Q: A tryptophan sits on a strand in the site where this nanobody meets its target, a DUF559 domain-containing protein from Micrococcaceae.

The target sequence is MAGHRLRLRDGDLVEIDGVLLTSIARTWVDLATMLPMDDLIVSGDAIISEHSRSFAPRKAMVPLAELREFVAKANGIHGVRKARLALESLRVGVDSPPETRLRLMLDDAGLPEFLPDYPVEDILGRPVWTDLGCPQYRTCLEYDGEHHLAPEQQAIDAYRDQRVSEAGWRQVKINRIDMGRGPDWVVSRVAQALRKQGWSC

The starting binder is QVQLVESGGGLVQAGGSLRLSCAASGSISSNSVAGWYRQAPGKQRELVATISGSGSTYYADSVKGRFTISRDNAKNTVYLQMNSLKPEDTAVYYCRHMSRSGGEEYDYWGQGTQVTVSS

Predicted structure:
């Protein structure tokens, strides 16, 4: 763990339980000097995320608009240029780091954009919320990084999958093993699904 | 409670233009997916265009190149610029916002605005 000297400005500190800490927004800009771009984007997505699908709902640690305003006013802070670049890639609605890495992986490969937390409309017009969606080609992705062993949850997932399929969308489920095989494998699976949905590249 | 109010509809000759507005009276998530839908008499409601909170858009094939969806989050307003209008575009146009936050799902509809395109 490396220690660094930081110049602090008014508004860079908050007090929690009597302890002075850097604000979350300031901490994220400071991390830009330490993290590769992808990791900075992953952390940024986590900071601006709302728990939209969780049984423990929470608001964003820092709303995206507030983070943008902070970075715009952060002239002279080390890492601010990299943080400004990372901001262009942040998206609200990501529930976990693998979802961000998946999105970035597909973007790097030149695939059509996938939007986080996207509502697929079922045949009755009701939204089915997906981890990533590409409406242009009616293709969505689900990151499934954990074992779901409960039969009730399996039935809920199956019904959800049926509503997506009935609406003419193709769903690709990406798990930890897929991610571990590397970006070429993941990209090829998603590209194959896109081509079955009319993508001509 | 959020109410969506559409405006800007009316009667226009074929080839003309209209701009629809959808103003929200209440707090709308900046990450909402906003959309315009239309329903012609005797037909099912159909999707016209959507715009994500990040500004990414999708258009139905029947309107692509003629219609432009946009949003102004500061004003809580979504727009549909409709150019090169055809009689087939005659319908009631509805605004919709879909979002989820804090474990809750929100799906709001406007009351609709009539667009009539004459020959």
């Amino acid at each position: 763990m490396a220690g660094h000297r930081l110049r602090l400005r008014d508004g860079d500190l908050v007090e929690i339980d009597g302890v002075l800490l850097t604000s979350i927004a300031r901490t994220w800009v400071d991390l830009a000097t330490m993290l590769p771009m992808d990791d900075l984007i992953v952390s940024g997505d986590a900071i601006i995320s709302e728990h939209s699908r969780s049984f423990a709902p929470r608001k964003a640690m820092v709303p995206l608009a507030e983070l943008r305003e902070f970075v715009a006013k952060a002239n002279g802070i080390h890492g601010v240029r990299k943080a400004r670049l990372a901001l262009e890639s942040l998206r609200v609605g990501v529930d976990s780091p693998p979802e961000t890495r998946l999105r970035l992986m597909l973007d790097d490969a030149g695939l059509p954009e996938f939007l986080p937390d996207y509502p697929v409309e079922d045949i009755l017009g009701r939204p089915v919320w997906t981890d990533l969606g590409c409406p242009q080609y009616r293709t969505c992705l689900e990151y499934d990084g954990e074992h779901h062993l409960a039969p009730e949850q399996q039935a809920i997932d199956a019904y959800r999958d049926q509503r997506v399929s009935e609406a003419g969308w193709r769903q690709v489920k990406i798990n930890r093993i897929d991610m571990g095989r590397g970006p070429d494998w993941v990209v090829s699976r998603v590209a194959q699904a896109l081509r079955k949905q009319g993508w001509s590249c | 409670q959020v109410q969506l109010v559409e405006s800007g509809g009316g009667l226009v000759q074929a080839g003309g233009s209209l701009r629809l507005s959808c103003a929200a009276s209440g707090s709308i998530s900046s990450n909402s997916v906003a959309g315009w839908y239309r329903q012609a008499p005797g037909k099912q409601r159909e999707l016209v265009a959507t715009i994500s909170g990040s500004g990414s858009t999708y258009y139905a094939d029947s309107v692509k190149g003629r219609f432009t969806i946009s949003r102004d989050n500061a004003k809580n307003t979504v727009y549909l610029q409709m150019n090169s209008l055809k009689p087939e575009d005659t319908a009631v146009y509805y605004c919709r916002h879909m979002s989820r936050s804090g474990g809750e799902e929100y799906d709001y509809w406007g009351q609709g605005t009539q667009v009539t395109v004459s020959s």

How do they fit together?

A: All structures and binding effects here are computed, not measured. Numbering is sequential along each chain, without an antibody scheme. The tryptophan, target Trp129, touches Met98, Arg100 and Glu105 of the binder's CDR3. Binder Arg96 and Arg100 form salt bridges with target Glu121 and Asp117, respectively.

Q: What does V33Y do in CDR1?

A: The modelled interaction gets stronger, making this the running best. Valine touched only target Pro119. Tyrosine also reaches Leu115 and Tyr118 and hydrogen-bonds to the Pro116 backbone, so a larger ring seems to suit this strand.

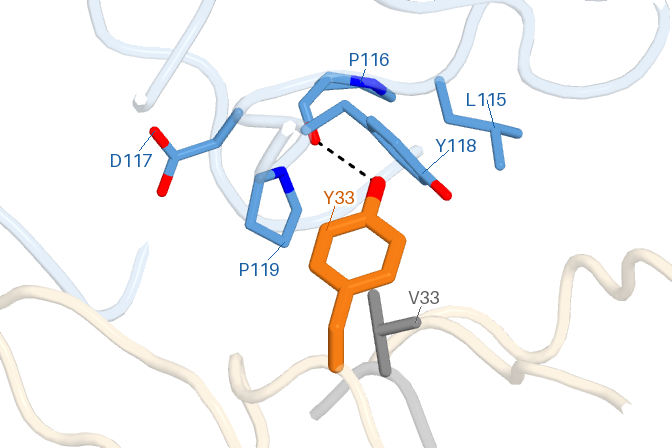
V33Y beside target Leu115 to Pro119, with the old side chain gray, the new one orange and target residues blue. Only one of the repeated predictions is pictured each time, with dashes for its possible hydrogen bonds; the text follows the consensus of the predictions, so the two can differ.

Q: And S56Q in CDR2, with R100L and G102Y in CDR3?

A: The variant ranks far lower, with no reliable pose. Leucine cannot keep Arg100's salt bridge to target Asp117, but any of the edits could be responsible.

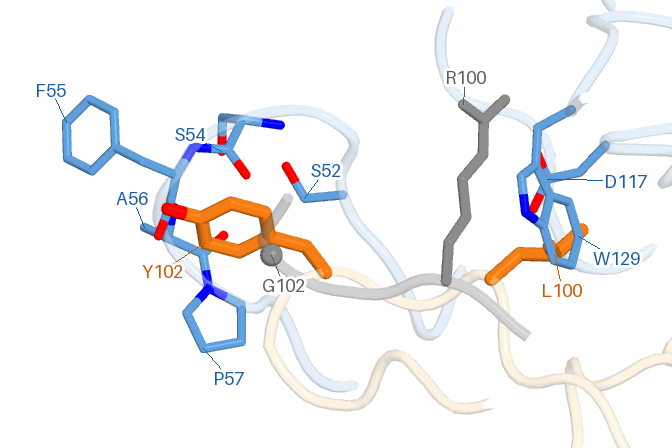
R100L and G102Y laid onto the earlier pose, near target Pro57, Asp117 and Trp129.

Q: What about S30Y, S56R and S101L, one in each CDR?

A: Computed binding drops sharply. Binder Ser56 hydrogen-bonded to target Arg91 and Glu113. Arginine forms a salt bridge with Glu113 but brings positive charge close to Arg91. Repulsion may contribute, though the edits are not separated.

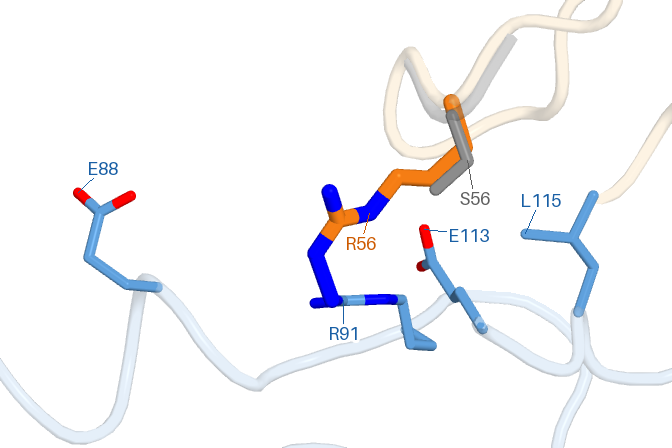
S56R near target Arg91 and Glu113.

Q: How do G53E, R100E and E105P fare?

A: They make a much poorer predicted binder, whose placement is uncertain. Glu100 would face target Asp117 with like charge, and proline cannot supply Glu105's hydrogen bond to target Trp129. Both are plausible costs.

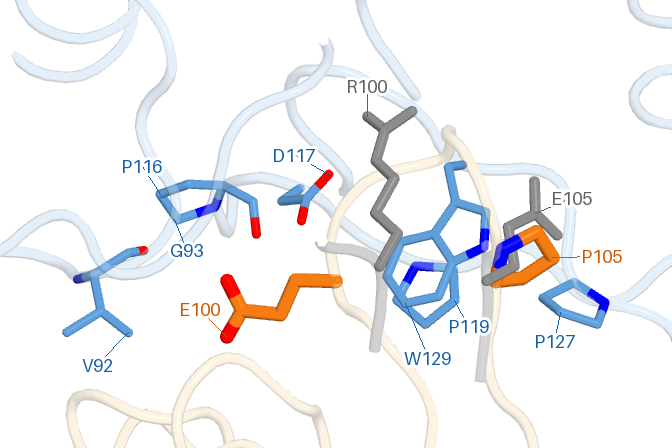
R100E and E105P laid onto the earlier pose, near target Asp117 and Trp129.

Q: What happens with N31Y in CDR1?

A: The modelled interaction gets much weaker. Asparagine lay against target Glu50 and Val92 and hydrogen-bonded to the Gly93 backbone. The binder now adopts a different pose, with tyrosine on a distant patch around target Asp161.

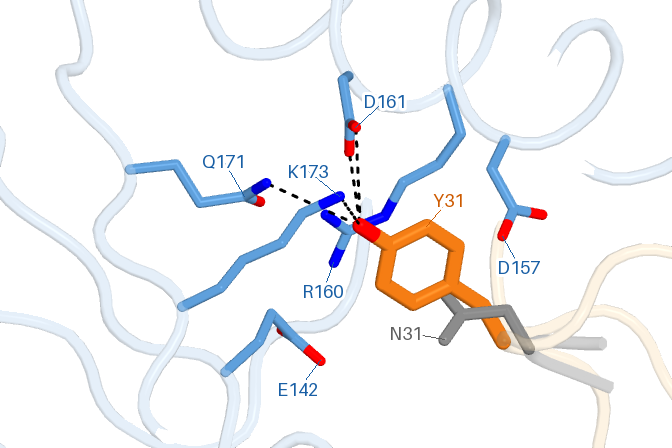
N31Y near target Asp161, Gln171 and Lys173, with the old binder laid onto the new pose.

Q: And N31Y together with Y58F in CDR2?

A: This also ranks far lower. Tyr31 lands on the same distant patch, and binder position 58 leaves target Pro135 and Gln136 for target Arg58.

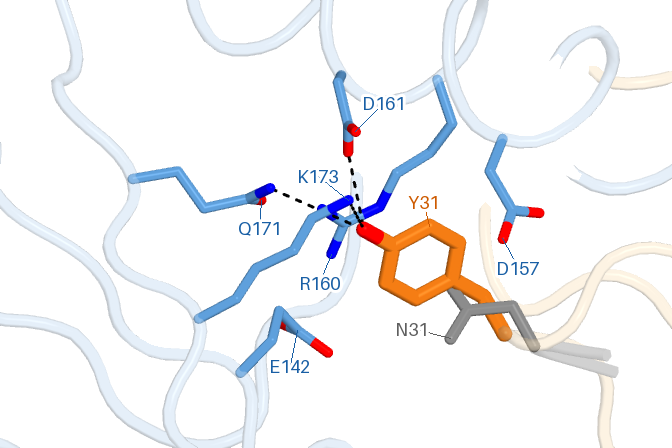
N31Y near target Asp157, Arg160 and Asp161, with the old binder laid onto the new pose.

Q: What comes of replacing glycines through G53I and G102H?

A: Computed binding goes down. Isoleucine rests on target Val92 and histidine on target Pro57, which the glycines only grazed. The added contacts do not explain the decline; losing glycine's backbone freedom might.

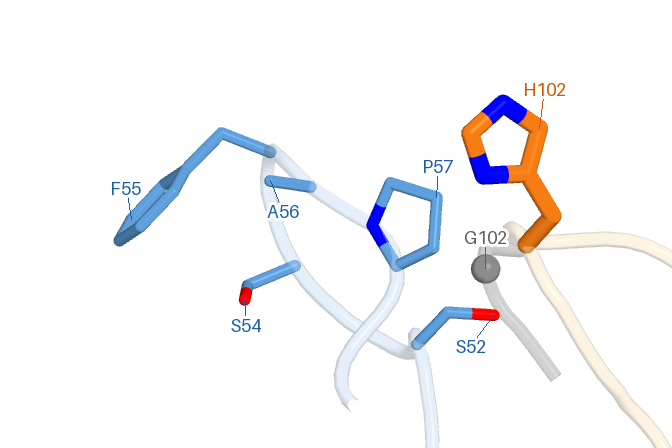
G102H near target Ser52, Phe55 and Pro57.

Q: How about S54F in CDR2?

A: It is predicted to be very harmful. Serine made hydrogen bonds with target Arg68 and the Val92 backbone. Phenylalanine loses them and lies against target Arg91 and Leu115, suggesting that this spot suits a small polar residue.

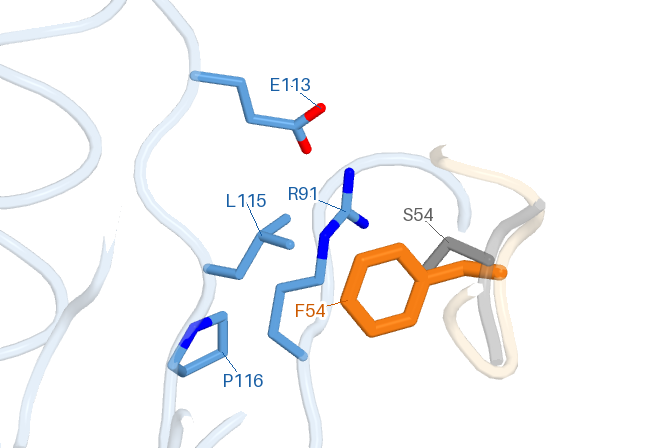
S54F near target Arg91 and Leu115, with the old binder laid onto the new pose.

Q: What do S30Y, S56W and S99V do?

A: The variant is a far poorer predicted binder. Tyr30 gives up serine's hydrogen bond to target Glu50, and Trp56 those to target Arg91 and Glu113, while Val99 hardly reaches the target. Trading polar contacts for bulk may be the problem.

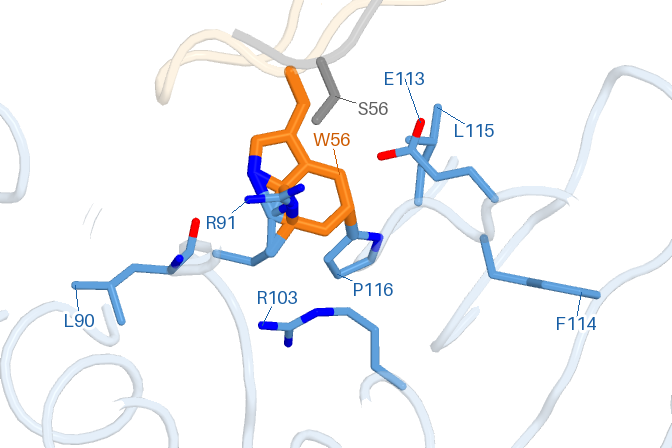
S56W near target Arg91, Glu113 and Leu115.

Q: And N31T, S54L and M98I?

A: The ranking falls steeply, and no dependable pose emerges. Leucine removes Ser54's hydroxyl, and branched isoleucine may fit poorly where flexible Met98 met target Pro119, Pro127 and Trp129. No single edit can be blamed.

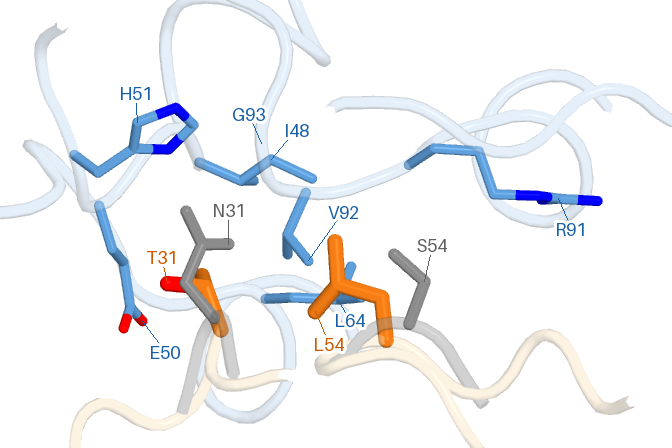
S54L and N31T laid onto the earlier pose, near target Glu50, Arg91 and Val92.

Q: What about Y33F, G102I and E105R?

A: Computed binding goes down a long way. Phe33 still covers the target strand but lacks the hydrogen bond to Pro116. Arg105 loses glutamate's hold on target Trp129, and Ile102 finds no lasting contact. Either lost hydrogen bond could matter.

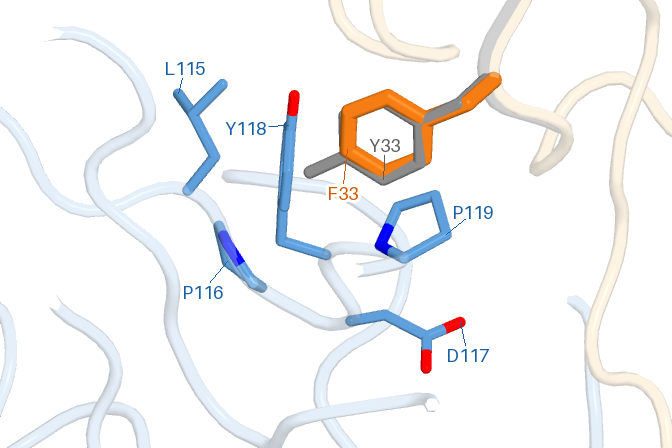
Y33F beside target Leu115 to Pro119.

Q: What does Y58F do alone?

A: It is predicted to be harmless, ranking about level, so V33Y remains the running best. Either ring rests on target Pro135 and Gln136, and the hydroxyl appears dispensable.

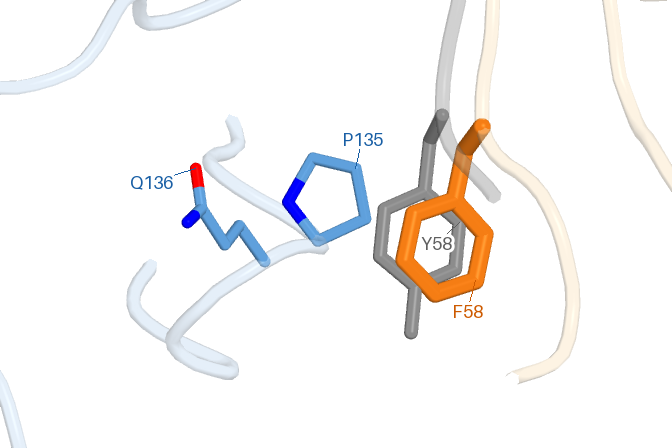
Y58F beside target Pro135 and Gln136.

Q: And N31Y and Y58F with T50I in CDR2?

A: The variant ranks higher, and all three edits join the running best. Ile50 presses against target Tyr118, which threonine only brushed. Tyr31 now stays at the original site, touching target Glu50 and Val92 and hydrogen-bonding to the Ile48 and Leu64 backbones. T50I is the only difference from the earlier N31Y and Y58F pair, so it makes the difference in this setting, perhaps by steadying the pose.

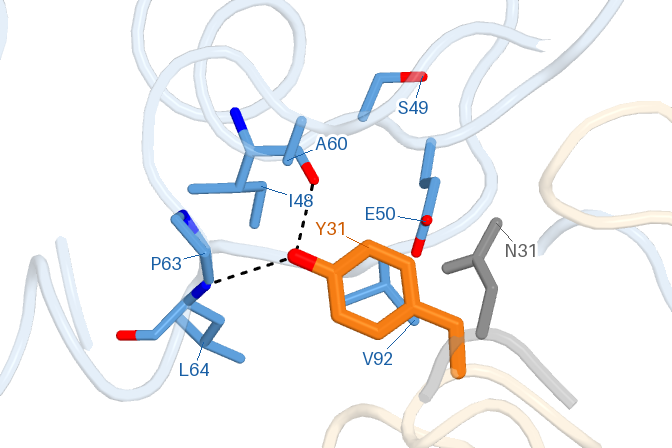
N31Y among target Ile48, Glu50, Leu64 and Val92.

Q: From there, what do I50D, S101L and G102T do?

A: The modelled interaction weakens greatly. Asp50 hydrogen-bonds to target Tyr118, but the pose shifts and binder Tyr31 loses target Ile48 and Glu50. Leu101 now meets that glutamate. A charge replacing isoleucine may be costly, as may the bulkier CDR3.

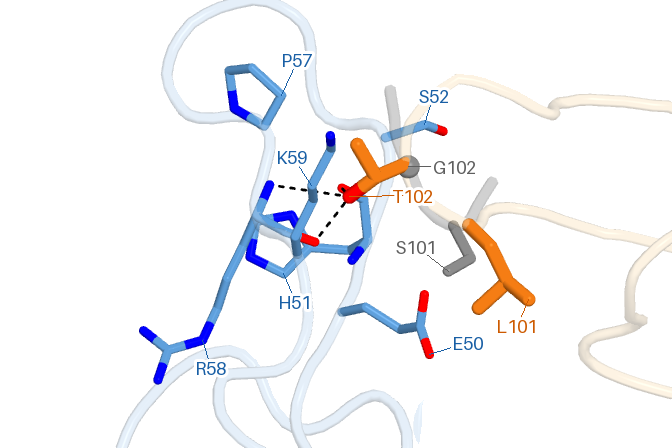
G102T and S101L near target Glu50, His51 and Pro57.

Q: How does S54R fare?

A: It ranks much lower. Arginine loses serine's hydrogen bond to the target Val92 backbone and gains one to the Leu90 backbone, but sits close to target Arg68 and Arg91. Like charge and size both probably count against it.

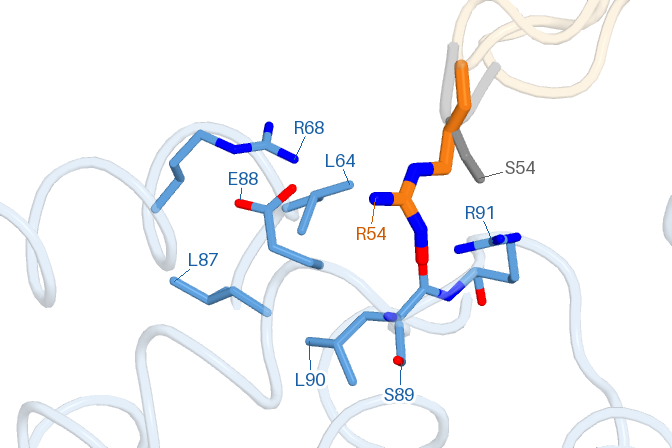
S54R near target Arg68, Leu90 and Arg91.

Q: What about Y33W with G55D in CDR2?

A: Computed binding goes up, and both edits enter the running best. Trp33 keeps tyrosine's strand contacts, reaches target Trp129 and moves its hydrogen bond from the Pro116 backbone to that of Asp117. Asp55 forms a salt bridge with target Arg68, where glycine had no stable contact. Either could drive the gain, which comes despite binder Ile50 leaving target Tyr118 and binder Ser56 losing target Glu113.

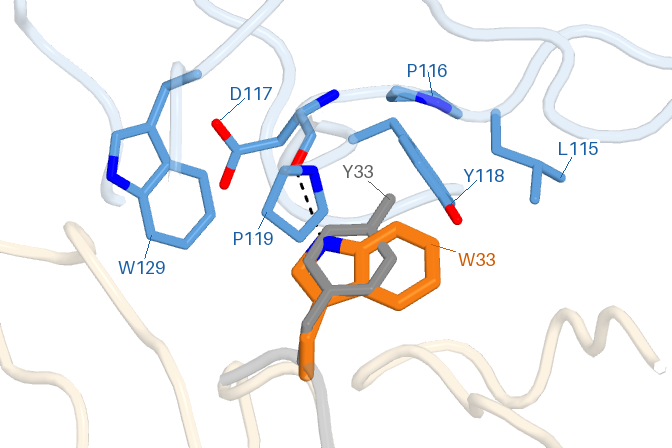
Y33W beside target Leu115 to Pro119 and Trp129.

Q: Which design is best overall?

A: That one, carrying N31Y, V33W, T50I, G55D and Y58F. It is a far better predicted binder than the start, with a confidently modelled interface.

Its sequence is QVQLVESGGGLVQAGGSLRLSCAASGSISSYSWAGWYRQAPGKQRELVAIISGSDSTFYADSVKGRFTISRDNAKNTVYLQMNSLKPEDTAVYYCRHMSRSGGEEYDYWGQGTQVTVSS

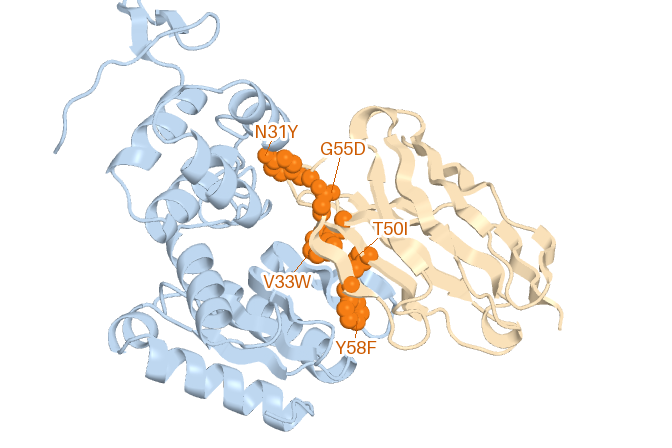
The final complex, with the target pale blue, the binder pale orange and side chains that differ from the start as orange spheres.

Q: What does this target want from a binder?

A: The predictions favor a large aromatic able to donate a hydrogen bond at binder position 33, against the target strand from Leu115 to Pro119. They favor Tyr31 when Ile50 accompanies it, small polar Ser54 and Ser56 near target Arg91, and acidic Asp55 facing target Arg68. Tyrosine or phenylalanine serves at binder position 58.

The best design also retains Tyr37 and Arg96 on target Glu121, Arg100 on target Asp117, and Met98 and Glu105 on target Trp129, though none is tested alone.

The predictions disfavor bulk or positive charge at binder position 54, and Tyr31 without Ile50. Variants that enlarge binder Ser56 or replace Gly102 also rank lower, but always alongside other edits, so those warnings are less certain.